# Side-chain swaps in a minibinder against RuvC

The target is the bacterial crossover junction endodeoxyribonuclease RuvC.

Target sequence: MAICRILGIDPGSRITGYGIIDVRGTAIDYVDSGCIRLATQLMPQRLMTIHQGIFELVQQYHPQQFAIEAIFVHKNPNSALKLGQARGVAICAAVLSGLSINEYAAKSIKQAVVGKGGADKIQVQHMVKILLNRQGAIQSDAADALAVAITHAHHLQTLACQRPRQTDYWVNGNAS

Starting binder sequence: GESAEELRERALAYFEGEPGPEFVARQIFRRLGEEELRELLSRVSPEMSREEKMNIVYRRAVEILERALQ

Co-folded model of the target and the binder:
Amino acid sequence: MAICRILGIDPGSRITGYGIIDVRGTAIDYVDSGCIRLATQLMPQRLMTIHQGIFELVQQYHPQQFAIEAIFVHKNPNSALKLGQARGVAICAAVLSGLSINEYAAKSIKQAVVGKGGADKIQVQHMVKILLNRQGAIQSDAADALAVAITHAHHLQTLACQRPRQTDYWVNGNAS
Amino acid sequence: GESAEELRERALAYFEGEPGPEFVARQIFRRLGEEELRELLSRVSPEMSREEKMNIVYRRAVEILERALQ
């Protein structure tokens, strides 16, 4: 069974979390997780540090796929702008590394990791440890990044179970 | 008796039509042995709805694995 390595990113302008898992069939396994800490730097330097950090993770771990939390449109203008910049740089680094971008809403992440979309962040972080059989503490941003990667693993398993017939299915771009 | 694989599939049957919960259940039930799976199934009864059965086995499996992490 081929292994698919997923890099998950929890973008943030002060701390960007990363999580790496391996998917083999229906099994998921922990590889690594951590944080890119940015709080002591001016914004241009933060963006460069995020970009370089993701390039380094790709060089070290050679992930085949990349997942990131989708933008939630809520209005604190200054925080939203900084998050968008950090997120944009992370996406750019992944694209330049040859990875496709897979985005997941917070509700989808909660549903994939806890089994219900109304879960809170603490429940998500707790289930990440259970699903990946990790003892000890995991930093919260790293746990959130692992949750994104797990969500993509669920998506991959769903696509494998629902694989459609190839040629008859995509004729002329029909949306139905 | 049923094998662990057979017991696991019986427990997973309660998750039919629930792809999010089913994914999670597959990850955690894989880590349970035959005796633990029998215990999950012993907690449900025929008069319960599928949703009730699903929630019971899911919550208990999480509790078992939580204890293993302590």

All structures and effects on binding come from a structure prediction model, so they are presumably reasonable guesses, but none is measured.

## V24S

Swapping V24 for serine in binder helix 2 reduces predicted binding, and the starting design remains the reference. The valine rests against target V113. Serine is smaller and polar, so the loss of a nonpolar contact is a plausible cause, although the new complex is too uncertain to confirm it.

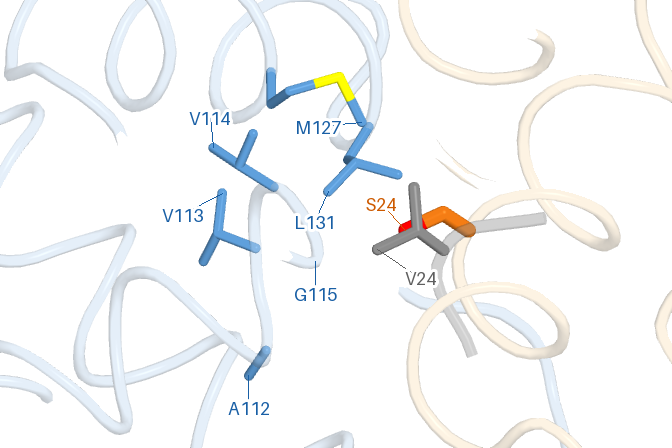
Binder V24S near target V113, V114 and L131, with the old side chain in gray, the new one in orange and target residues in blue. Only one of the repeated predictions is pictured each time, with dashes for its possible hydrogen bonds; the description keeps to bonds found in a majority of the models.

## R31S and L69K

Combining R31S in binder helix 2 with L69K in helix 4 gives a large predicted loss. In the reference, R31 hydrogen-bonds to target N133 and the I130 backbone, while L69 lies against target I130, N133 and Q135. Serine probably lacks the reach, and lysine puts a charge where a nonpolar group sat. The design has no reliable bound structure, and neither swap can be blamed alone.

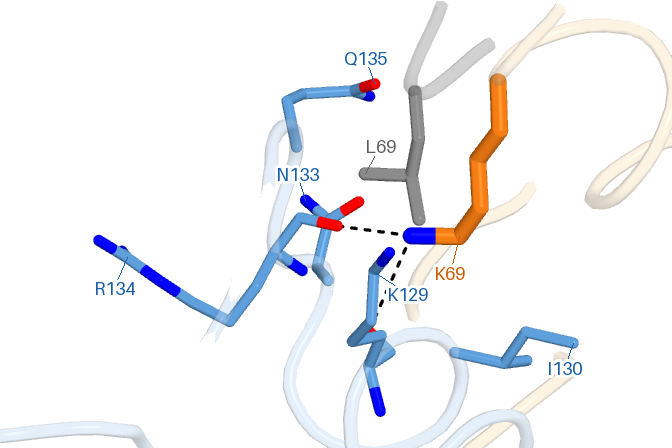
Binder L69K near target I130, N133 and Q135.

## R31A and E66Q

The design carrying R31A and the helix 4 swap E66Q comes out far behind in the prediction. Alanine cannot make the side-chain hydrogen bonds of R31, and glutamine removes the charge from E66, which hydrogen-bonds to target H126. The binder's placement is again uncertain. Both large losses remove R31, which suggests that the position matters without isolating it.

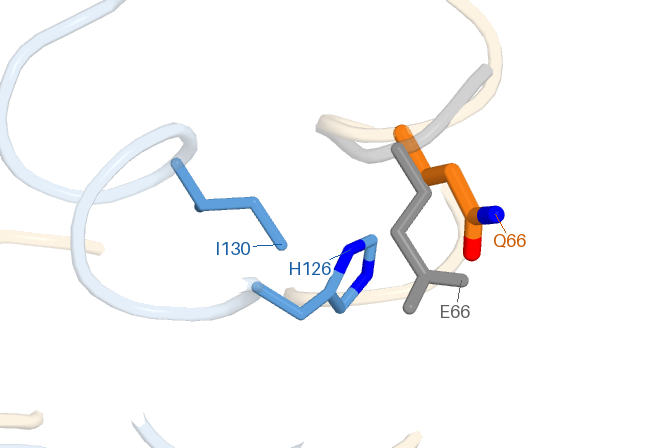
Binder E66Q, overlaid on the earlier design's pose, with target H126 and I130.

## A68R

With A68R in binder helix 4, predicted binding is greatly improved, and this design becomes the reference. Alanine only grazes target Q135, whereas R68 hydrogen-bonds to it through the binder backbone.

Binder R31 also changes partners, trading its hydrogen bonds to target I130 and N133 for a salt bridge with target D29 and bonds to the target backbone at I28 and L131. Binder P21 leaves target G115. The gain may come from this wider adjustment, since no contact of the new side chain explains it.

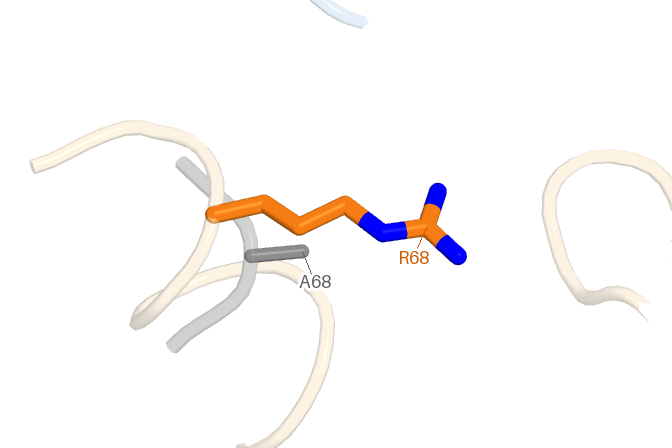
Binder A68R, with no target residue near enough to be drawn.

## F23W and R31H

Together, the helix 2 swaps F23W and R31H are predicted to be helpful, and both enter the reference. F23 lies against target I150, H154 and Q157. The larger tryptophan keeps these contacts, adds target I28 and A153, and hydrogen-bonds to Q157, which a phenyl ring cannot do.

H31 gives up the salt bridge and the bond to target I28, but still touches target N133 and bonds to the L131 backbone. The broader aromatic contact could explain the gain, but this design does not separate the swaps.

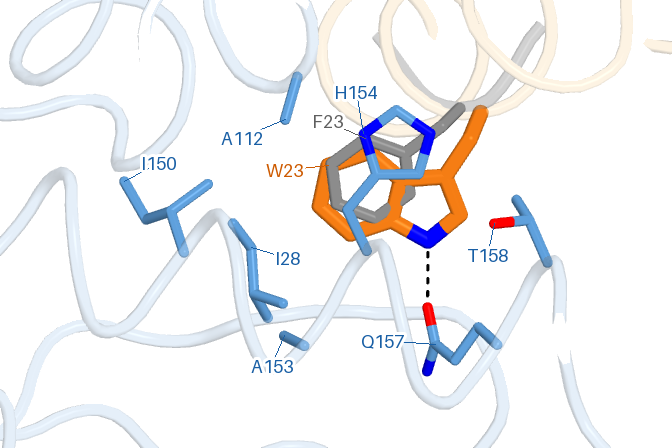
Binder F23W among target I28, I150, A153, H154 and Q157.

## W23F and L69Q

Pairing the reversal W23F with L69Q yields a design that is predicted to bind worse, so neither swap is kept. Phenylalanine loses the contact with target I28 and the hydrogen bond to Q157. Binder L69 fits against the target loop from N133 to Q135, whereas glutamine touches target K129 and bonds to the R134 backbone. That new bond apparently does not make up for what the two positions lose.

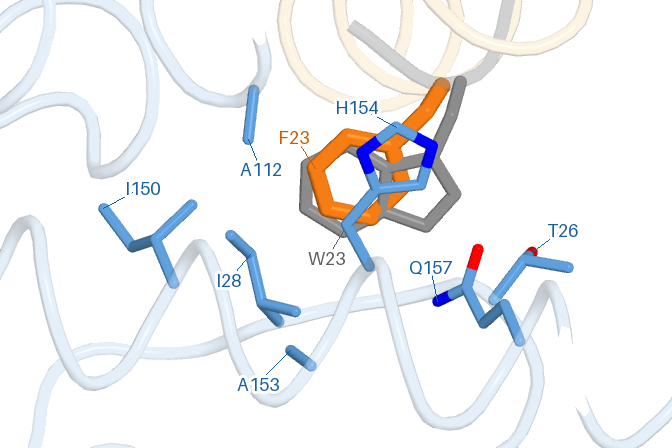
Binder W23F near target I28, I150, H154 and Q157.

## V24R

V24R in binder helix 2 brings a predicted gain and is carried into the reference. The valine by now rests on target G115. Arginine hydrogen-bonds to the target backbone at Q111 and A112 and lies along target V114 and L131.

Backbone carbonyls near the end of a helix suit a positively charged donor, and arginine's long aliphatic stem can cover nonpolar neighbors. This combination probably outweighs the contacts lost elsewhere, including the bond from binder H31 to target L131.

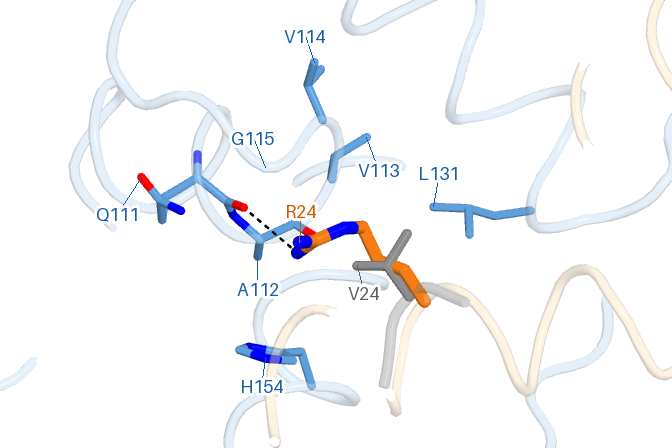
Binder V24R with target Q111, A112, V114 and L131.

## E66V and R68H

When binder helix 4 takes both E66V and R68H, predicted binding is sharply reduced. E66 touches and hydrogen-bonds to target H126, while valine has no polar group and only skims target H126 and I130. H68 preserves the backbone-mediated bond to target Q135. The contacts point toward position 66, but arginine at 68 gave a large predicted gain earlier, so its removal may matter as well.

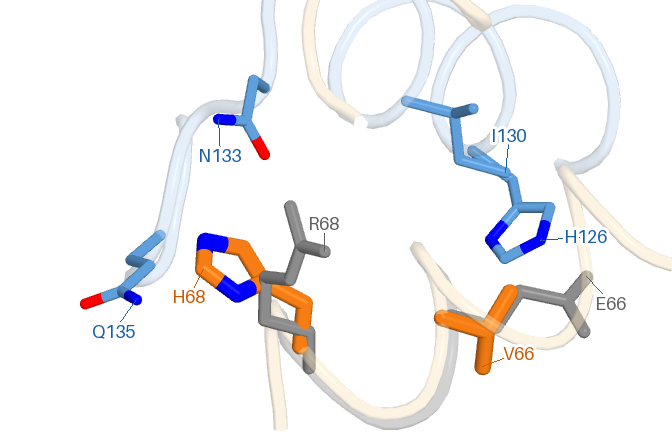
Binder E66V and R68H with target H126, I130, N133 and Q135.

## W23F

Made alone, W23F leaves predicted binding essentially unchanged, and the reference keeps W23. Phenylalanine loses target T158 and the hydrogen bond to Q157, but still covers target I28, I150, A153, H154 and Q157. With binder R24 present, either aromatic ring seems sufficient. This casts suspicion on L69Q in the earlier pair, although that design has a different background.

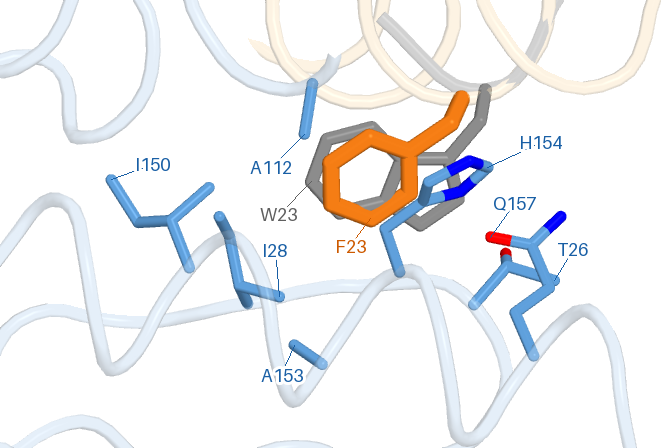
Binder W23F beside target I28, I150, A153, H154 and Q157.

## Y58M

The helix 4 swap Y58M is predicted to be harmless, though it is not adopted. Tyrosine only brushes target M127, and methionine makes no lasting target contact, while binder V62 gains one with target I130. Position 58 appears to contribute little at this stage.

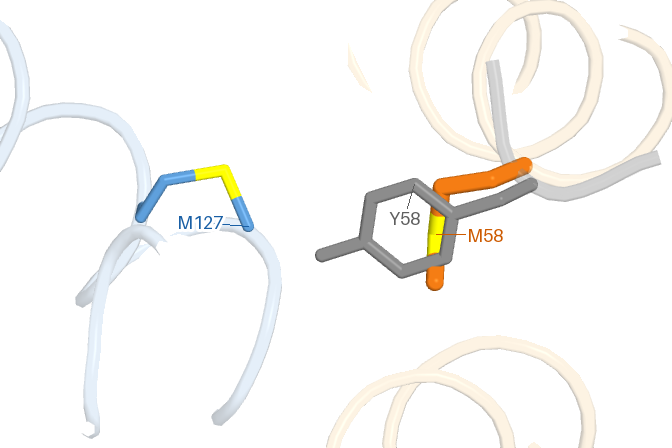
Binder Y58M near target M127.

## R30W

Replacing R30 with tryptophan in binder helix 2 is predicted to be very harmful. The arginine forms a salt bridge with target D29, bonds to the target I28 backbone and rests on target A27. Tryptophan holds none of these contacts. This target strand seems to favor a flexible, positively charged donor, despite the like charge of the target's own R24 nearby.

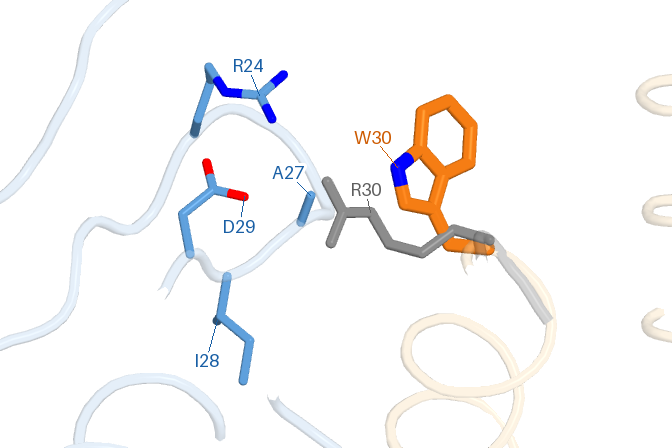
Binder R30W with target R24, A27, I28 and D29.

## R24Q

The binder swap R24Q gives a predicted loss, so arginine stays. Glutamine retains the hydrogen bonds to the target backbone at Q111 and A112 but no longer lies along target V114 and L131. Those bonds alone therefore seem insufficient, and arginine's length, its charge or both probably contribute.

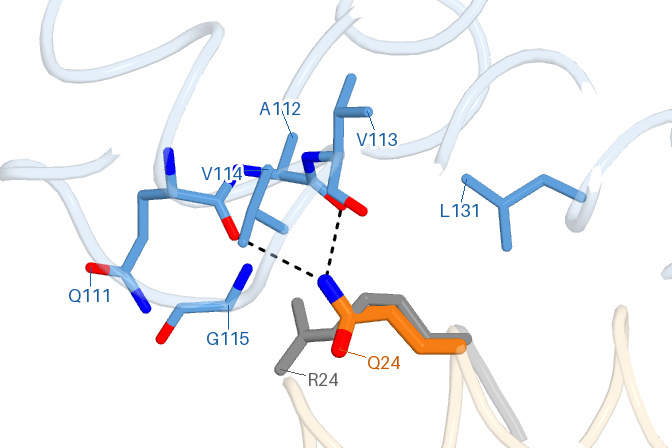
Binder R24Q with target Q111, A112, V114 and L131.

## Q27W and R30H

With Q27W and R30H in helix 2, the design falls far behind the reference in the prediction. Binder Q27 hydrogen-bonds to the target backbone at T26 and I28. Tryptophan keeps the T26 bond, loses the other and spreads onto target I150, A153, H154 and Q157, while binder W23 loses target I28, I150 and A153. The two rings appear to compete for one surface.

H30 still touches target A27 but lacks arginine's salt bridge and backbone bond, so either swap could account for the loss.

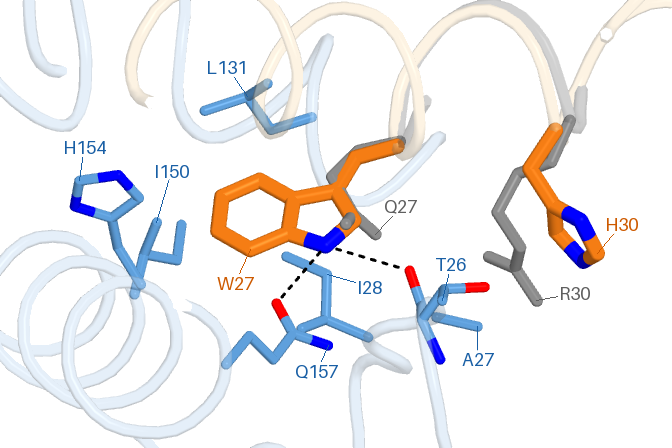
Binder Q27W and R30H with target T26, A27, I28, I150, H154 and Q157.

## R26L and H31T

The helix 2 pair R26L and H31T reduces predicted binding and is not kept. Leucine rests on target T26 just as arginine does. Threonine still touches target N133 but lacks histidine's hydrogen bond to it, perhaps because it is shorter. The contacts implicate position 31, although the design does not isolate it.

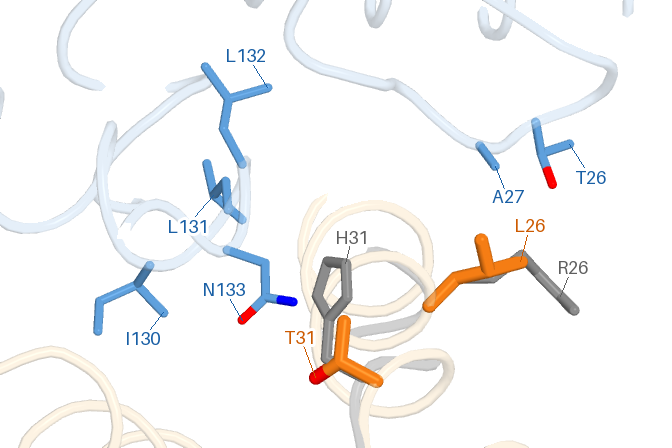
Binder R26L and H31T with target T26, L131 and N133.

## R26Q

With R26Q, predicted binding is about unchanged, and the reference stands. Glutamine makes only glancing contact with target T26, and binder W23 loses target T158 and its bond to Q157. These contacts appear dispensable.

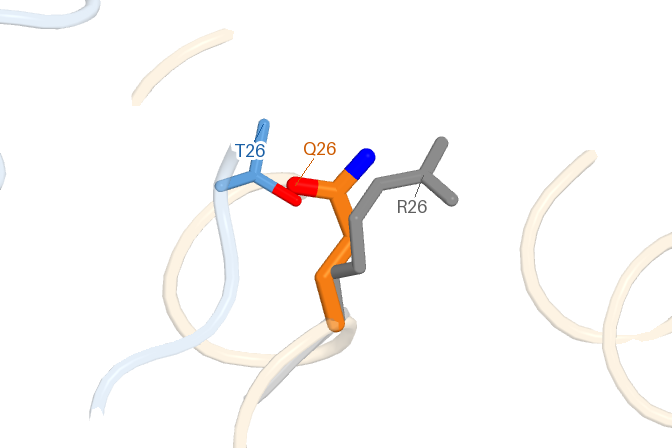
Binder R26Q beside target T26.

## The design with F23W, V24R, R31H and A68R

The best design carries these four swaps. It is predicted to bind far better than the starting binder, and its interface is modelled with confidence.

Final binder sequence: GESAEELRERALAYFEGEPGPEWRARQIFRHLGEEELRELLSRVSPEMSREEKMNIVYRRAVEILERRLQ

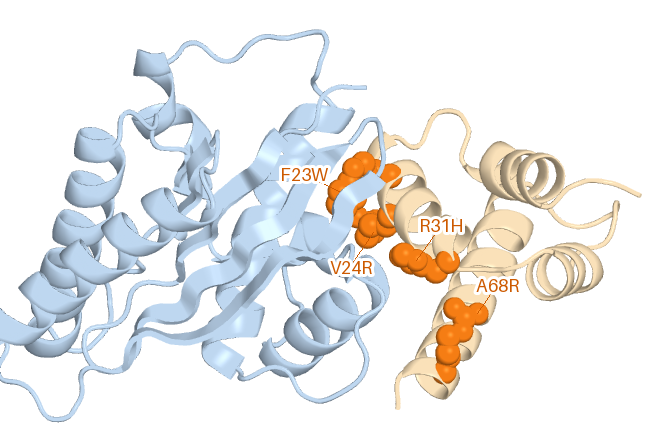
The final complex, with the target in pale blue, the binder in pale orange and the side chains that differ from the start as orange spheres.

The predictions favor an interface built on binder helices 2 and 4. In helix 2, position 23 suits either phenylalanine or tryptophan against target I28 and the helix from I150 to Q157. Arginine is preferred at 24, where it combines backbone hydrogen bonds with nonpolar contact, and at 30, where it pairs with target D29. Paired swaps more tentatively support glutamine at 27 and a hydrogen-bonding histidine or arginine at 31.

In helix 4, the predictions strongly favor arginine over alanine at 68, for reasons the direct contacts leave unclear. Glutamate at 66, facing target H126, and leucine at 69, against the target loop from N133 to Q135, also appear useful, though neither is tested alone. Binder positions 26 and 58 tolerate glutamine and methionine, respectively. The predictions argue against serine or glutamine at 24 and tryptophan at 30, and less certainly against a second bulky ring at 27, short side chains at 31, loss of the acid at 66 and polar residues at 69.